Client: My target is a DUF2834 domain-containing protein from Actinomycetota, possibly a single domain of it, and my binder is a nanobody.

Target: MTQTISSHARKRRRTLWVMTVVGFFVPTAMFGKFFKDNGFGKDSWKKFGEQAAGNLPAAAILADAGLTANAFITWAAWDAHQNKIRGWWVVYPATFGVGICFGAPLYLLMREYKLGDAAFLPREAG

Starting nanobody: EVQLAESGGGLVEPGGSLRLSCAASGRTDNILTLGWGRQAPGKQRELVATIDDDGDAAYVDSVKGRFTISRDNAKNTVYLQMNSLKPEDTAVYYCNAYYFDDGGDPVESWGQGTQVTVSS

Here is the predicted structure of the unmutated complex.
Amino acid sequence: MTQTISSHARKRRRTLWVMTVVGFFVPTAMFGKFFKDNGFGKDSWKKFGEQAAGNLPAAAILADAGLTANAFITWAAWDAHQNKIRGWWVVYPATFGVGICFGAPLYLLMREYKLGDAAFLPREAG
Amino acid sequence: EVQLAESGGGLVEPGGSLRLSCAASGRTDNILTLGWGRQAPGKQRELVATIDDDGDAAYVDSVKGRFTISRDNAKNTVYLQMNSLKPEDTAVYYCNAYYFDDGGDPVESWGQGTQVTVSS
Repeated sequence: MTQTISSHARKRRRTLWVMTVVGFFVPTAMFGKFFKDNGFGKDSWKKFGEQAAGNLPAAAILADAGLTANAFITWAAWDAHQNKIRGWWVVYPATFGVGICFGAPLYLLMREYKLGDAAFLPREAG
Repeated sequence: EVQLAESGGGLVEPGGSLRLSCAASGRTDNILTLGWGRQAPGKQRELVATIDDDGDAAYVDSVKGRFTISRDNAKNTVYLQMNSLKPEDTAVYYCNAYYFDDGGDPVESWGQGTQVTVSS
């Protein structure tokens, strides 16, 4: 009778959309600012690398993000196979081109569209 | 739009069995998941069992081992076999379809419901 989704599913979808949009634009704007100020040559890429890993606090944040990206993508590959989430491979260019802060919510959004509330029921092998 | 028609509800003694049926009609080619939910008096409606287009089923813990969902893709019909019924299973049972609308957005349709009463 009703052609809407549950209020819980609607809230999850809205939250994931916000996270996906913010996760795309924030790092893109920050990278864009850096390269606008420094150009796009090899010296600028060298400078980017030196700043990102040039001191222990920066290196620690980079390592945290990288290890988290690896853990998430590993889980996403298994989850996508189990739940038949087609096109999940886009998480790789999303993560490595923009950041895990974009790739992760993007995958979760794809998963939410496929499963909705069924994502919260235990699966049995058919 | 997907239209859902339920049947099979009724009154049964504890320990008895019922089989619910739901025929889906209309635009059925974009259905992702068919299922059953229930609403007991004073409670919110909850999904009880789902089955996807590959036949993979999921159940809420309170009915696992007692209820079996199945699907006939040729008839676009979903069944819920309910065994070992308890008074706690008394509720209105609704057929559910999760599918993409014309705009590509996921939506749900619910049927009108069929009463299941388990009384001693």

What is the site like?

Consultant: It combines helix and loop residues from both ends of the target chain, mixing charged and hydrophobic side chains. The structures are computed, and every effect on binding is a judgment drawn from a modelled interface, not a measurement. Nanobody numbering is sequential along the chain.

Client: Taking the starting nanobody as the parent sequence, what does Tyr59Lys + Tyr98Trp + Val107Leu do?

Consultant: The predicted effect is negative. It adds charge to CDR2 and bulk to CDR3, but neither parent nor variant is placed reliably on the target, so contacts cannot explain the loss.

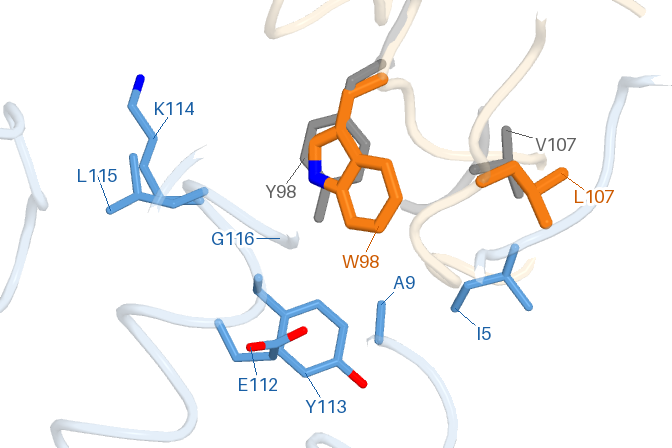
Tyr98Trp + Val107Leu near target Ile5, Ala9 and Glu112 to Gly116, with old side chains gray, new ones orange and target residues blue. Only one of the repeated predictions is pictured each time, with dashes for its possible hydrogen bonds; the description keeps to bonds found in a majority of the models.

Client: And Tyr98Met alone?

Consultant: It ranks worse. A flexible side chain replaces an aromatic ring and its hydroxyl in CDR3, and the binding position stays uncertain.

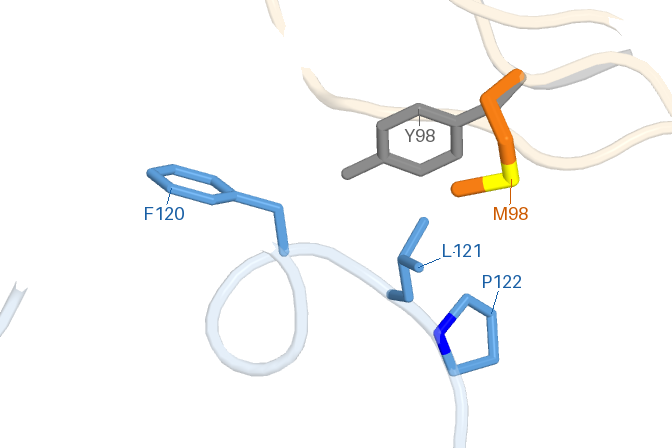
Tyr98Met near target Phe120, Leu121 and Pro122, with the old binder laid onto the new pose.

Client: What about Tyr59Asn + Tyr98Glu + Glu108Ser?

Consultant: That is a predicted loss. Both tyrosines become smaller polar residues and a negative charge moves within CDR3, with no dependable contacts to interpret.

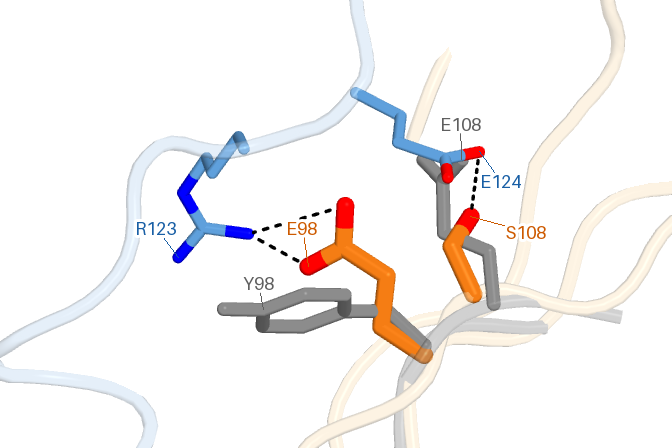
Tyr98Glu + Glu108Ser near target Arg123 and Glu124, with the old binder superimposed.

Client: Ala57Ser + Tyr59Gln + Asp105Tyr?

Consultant: Predicted affinity decreases. Polar substitutions in CDR2 and an extra ring in CDR3 leave the docking unresolved.

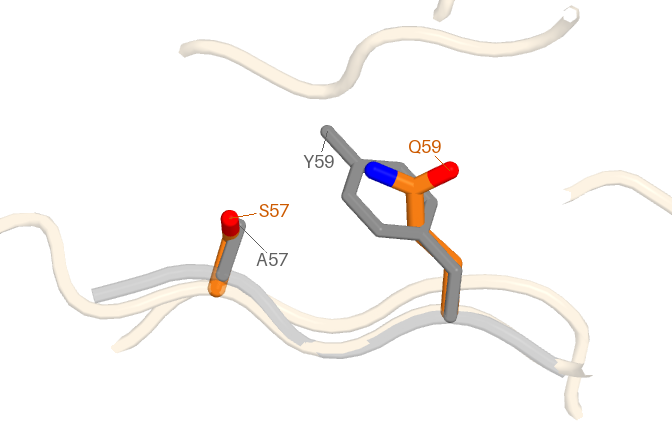
Ala57Ser + Tyr59Gln, with the old binder superimposed and no target residue close enough to draw.

Client: How does Val107Gly fare?

Consultant: It is expected to be a weaker binder. Glycine may loosen CDR3, though there is no trustworthy pose to support that inference.

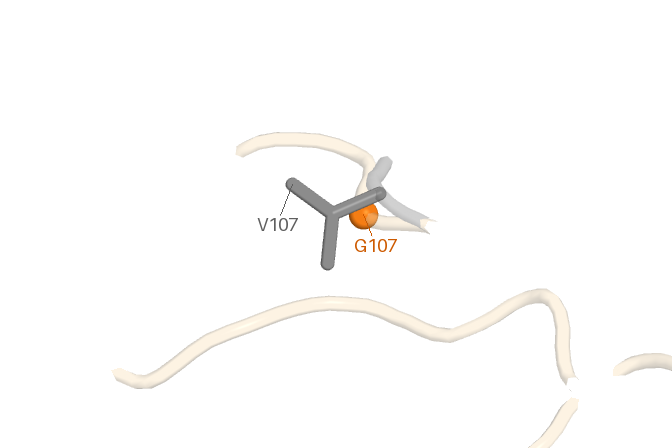
Val107Gly, with the old binder superimposed and no target residue nearby.

Client: And Gly55Ser, in CDR2?

Consultant: It ranks worse, so the starting nanobody remains the parent sequence. Serine allows fewer backbone shapes than glycine, but with placement uncertain, the cause is unclear.

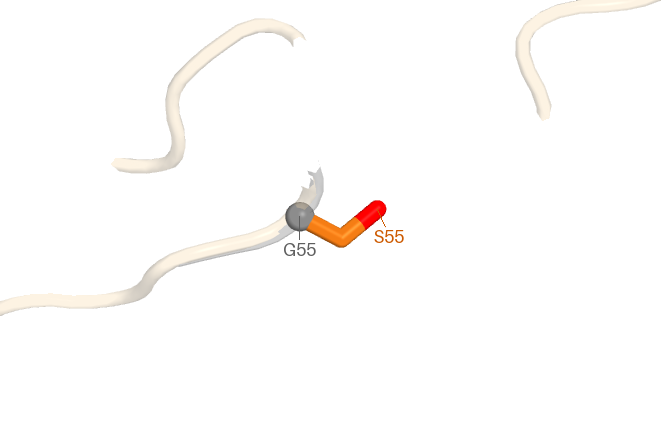
Gly55Ser, with the old binder superimposed and no target residue within drawing range.

Client: What does Phe100Met do?

Consultant: It gives a predicted gain and becomes the parent sequence. The nanobody now has a credible pose, with Met100 in CDR3 resting against target Tyr113. Flexible methionine may fit there more easily than a rigid ring.

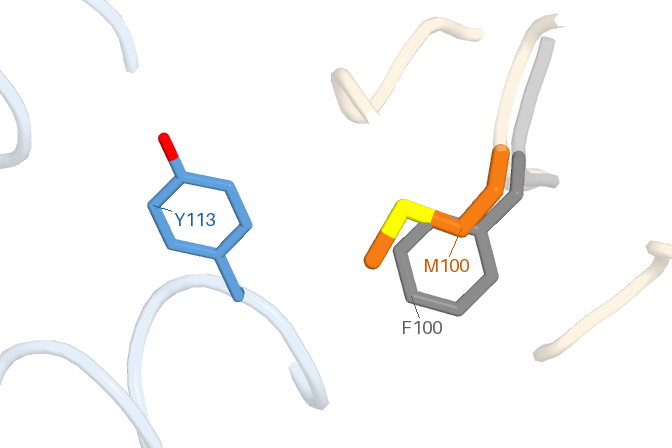
Phe100Met beside target Tyr113.

Client: How about Ala57Lys + Tyr99Gln + Pro106Leu?

Consultant: The predicted loss is large. In the parent, Ala57 grazes target Arg123 and Glu124, Tyr99 grazes target Gln3, and Pro106 lies against target Tyr113. The variant has no reliable placement, and no single mutation can be blamed.

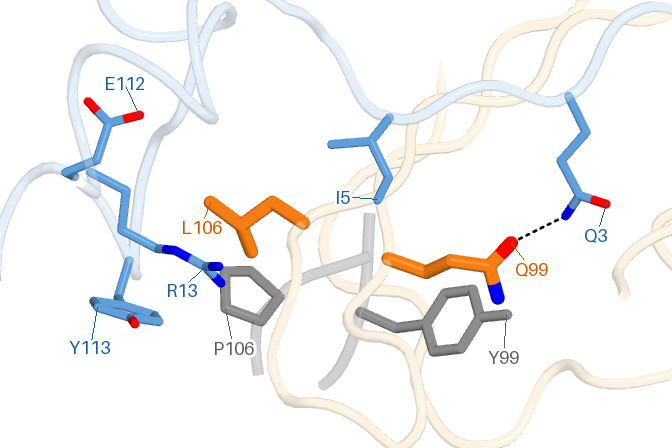
Tyr99Gln + Pro106Leu with target Gln3, Ile5, Arg13, Glu112 and Tyr113.

Client: And Asp105Pro?

Consultant: It ranks far worse. Asp105 only brushes target Arg13 and Tyr113, yet replacing it leaves the pose uncertain. Proline removes a charge and restricts the backbone, so it may distort CDR3.

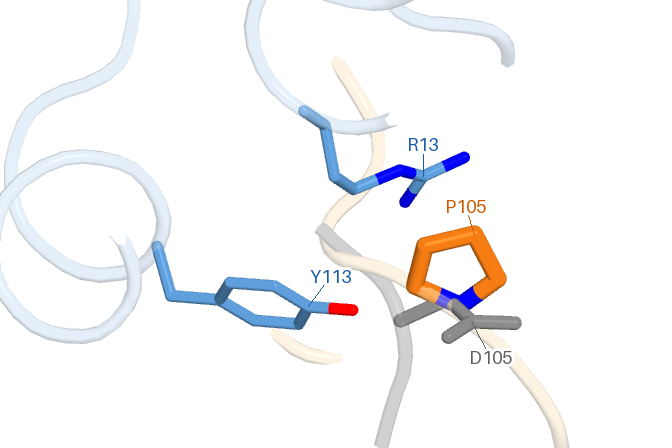
Asp105Pro laid onto the parent's pose, with target Arg13 and Tyr113.

Client: What happens with Thr33Tyr, in CDR1?

Consultant: Predicted affinity increases, and the mutation is carried forward. Threonine makes no consistent contact, whereas tyrosine packs against target Leu115 and Ala118 and hydrogen-bonds to their backbones. The longer side chain apparently spans a gap that threonine cannot.

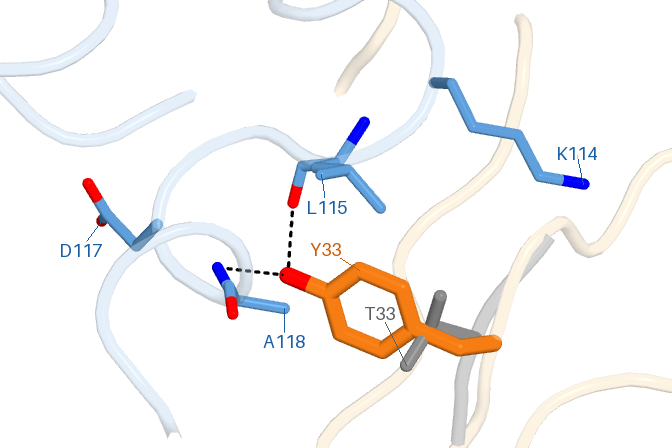
Thr33Tyr with target Lys114, Leu115, Asp117 and Ala118.

Client: Thr50Pro + Asp56Tyr + Ser109Ile?

Consultant: The predicted effect is negative, despite added packing. Pro50 sits more snugly on target Ala118 and Leu121, as does Ile109 on target Gln3, and framework Leu47 gains contact with target Ala118. Tyr56 lies against target Lys84 and bonds through its backbone to target Arg123, but Asp56's salt bridge to Lys84 is gone. Losing that charge pair may outweigh the packing, though proline could also be responsible.

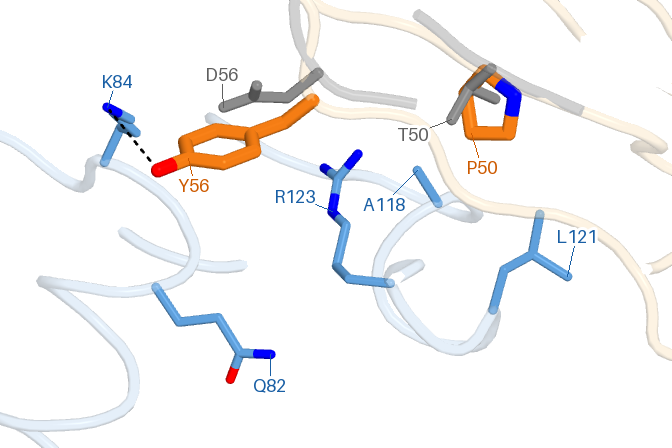
Thr50Pro + Asp56Tyr with target Gln82, Lys84, Ala118, Leu121 and Arg123.

Client: What of Thr50Asn + Pro106Ile + Glu108Asp?

Consultant: It is expected to be a much weaker binder. In the parent, Thr50 skims target Ala118 and Leu121, Pro106 meets target Arg13 and Tyr113, and Glu108 leans on target Ile5, near the target's like-charged Asp117. The variant docks too uncertainly to show which change matters.

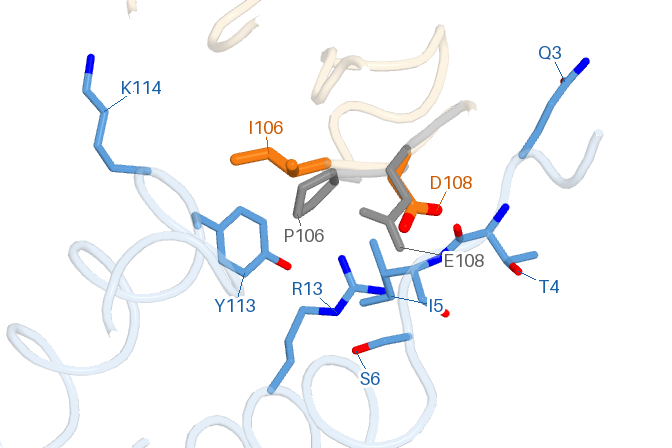
Pro106Ile + Glu108Asp laid onto the parent's pose, with target residues including Ile5, Arg13 and Tyr113.

Client: And Pro106Arg by itself?

Consultant: Predicted affinity decreases. Arg106 still contacts target Tyr113, but trades packing on target Arg13 for a hydrogen bond from its own backbone. Binder Tyr98 gains a bond to Arg13 and loses its bond to the target's Glu112 backbone. Proline's rigidity may help here, and a positive charge beside Arg13 may be unwelcome.

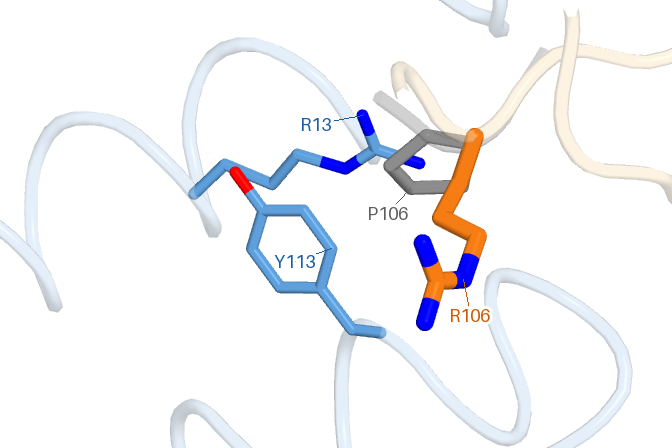
Pro106Arg with target Arg13 and Tyr113.

Client: Tyr59Glu + Tyr98Asp + Tyr99Gly?

Consultant: The predicted effect is strongly negative. In the parent, Tyr59 rests on target Glu124 and Tyr99 brushes target Gln3. Tyr98 hydrogen-bonds to the target backbone at Glu112 and Tyr113 while covering target Leu115 and Gly116. The variant has no dependable pose, plausibly because it strips away these rings and brings acids near target glutamates.

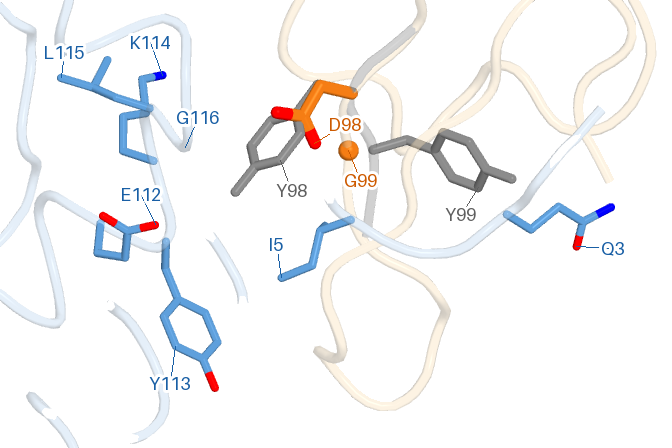
Tyr98Asp + Tyr99Gly laid onto the parent's pose, with target Gln3, Ile5 and Glu112 to Gly116.

Client: How does Ala57Lys + Ala58Gly + Gly104Tyr do?

Consultant: It ranks better and becomes the parent sequence. Lys57 keeps alanine's backbone pairing with target Glu124 and adds packing against that oppositely charged residue. Gly58 gives up close packing on target Leu121 and Arg123, while Tyr104, like the glycine before it, only grazes target Tyr113.

Elsewhere, hydrogen bonds appear between the backbones of Tyr59 and target Pro122, from Tyr98 to target Arg13, and from Asp105 to target Tyr113. Target Leu115 loses its bond to Tyr33 and its packing with Tyr98, and Pro106 stops packing on target Arg13. Glycine may let CDR2 align with the target's tail, but no mutation is isolated.

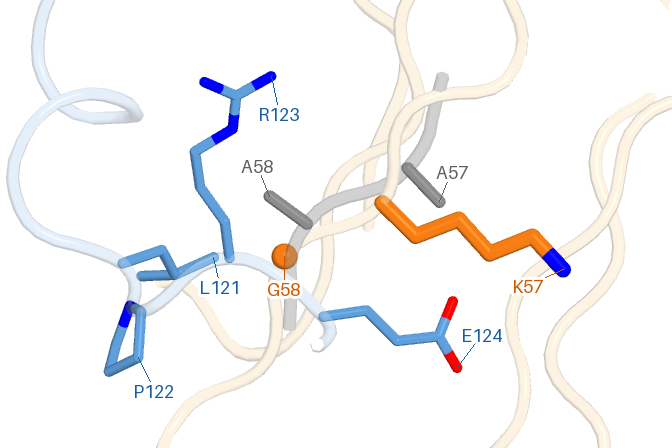
Ala57Lys + Ala58Gly with target Leu121 to Glu124.

Client: What about Tyr33Phe + Tyr99Ser + Pro106Ile?

Consultant: Predicted affinity decreases sharply. In the parent, Tyr33 sits on target Ala118, Tyr99 packs and hydrogen-bonds with target Gln3, and Pro106 rests on target Tyr113 with its backbone bonded to target Arg13. The variant cannot be placed reliably, and any of its mutations could contribute.

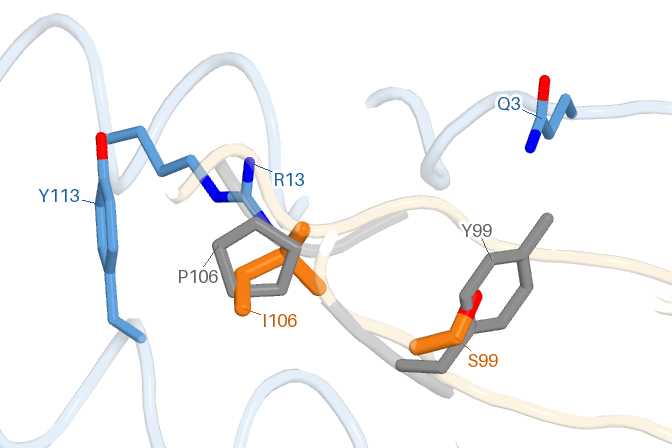
Tyr99Ser + Pro106Ile laid onto the parent's pose, with target Gln3, Arg13 and Tyr113.

Client: And Leu32Ile, in CDR1?

Consultant: It ranks about the same and is not kept. Leucine skims target Tyr113 and Lys114, whereas isoleucine settles against Lys114, and Tyr33 regains hydrogen bonds to the target backbone at Leu115 and Ala118. Extra contacts need not bring a predicted gain.

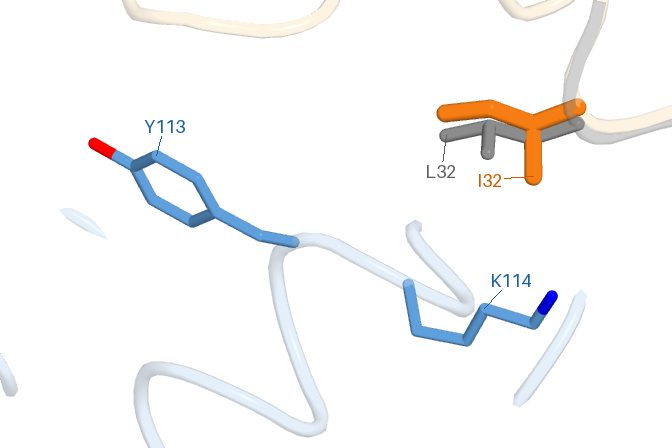
Leu32Ile with target Tyr113 and Lys114.

Client: Which design is best overall?

Consultant: The one carrying Thr33Tyr + Ala57Lys + Ala58Gly + Phe100Met + Gly104Tyr. It ranks far better than the start, with moderate confidence in its predicted interface.

Its sequence is: EVQLAESGGGLVEPGGSLRLSCAASGRTDNILYLGWGRQAPGKQRELVATIDDDGDKGYVDSVKGRFTISRDNAKNTVYLQMNSLKPEDTAVYYCNAYYMDDGYDPVESWGQGTQVTVSS

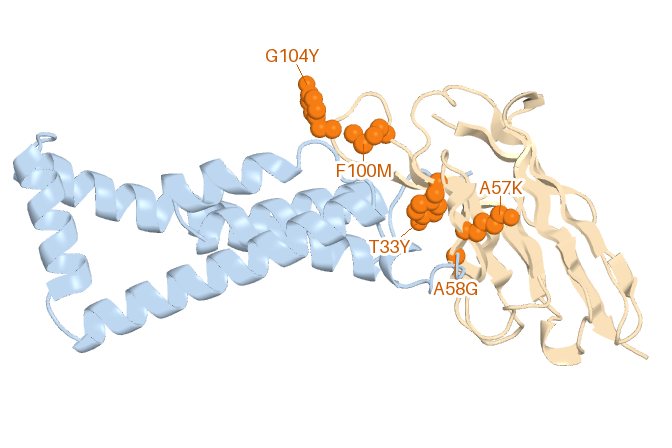
The whole final complex, with the target pale blue, the binder pale orange and side chains that differ from the start as orange spheres.

Client: So what does this target want from a binder?

Consultant: The predictions favor a flexible hydrophobic methionine at binder position 100 and a long aromatic tyrosine at 33, reaching target Ala118. Each is supported by a single mutation, although Met100 is not among the final interface's main contacts.

CDR3 carries much of that interface. Tyr98 offers a ring and hydroxyl to target Arg13 and the helix around Tyr113, while Asp105 and rigid Pro106 meet Tyr113 itself. Binder Tyr99, Val107 and Glu108 hold the target's N-terminal loop. In CDR2, acidic Asp54 and Asp56 pair with target Lys84, and Lys57 and Tyr59 bond backbone to backbone with the target's tail. Binder Leu47 and Thr50 cover target Leu121. The Lys57, Gly58 and Tyr104 mutations are supported only as a group.

The predictions disfavor proline at 105 and replacing Pro106. Variants lacking Asp56 or the tyrosines at 59, 98 or 99 also rank worse, though mostly with other mutations present. Avoid trading those residues away merely for more packing.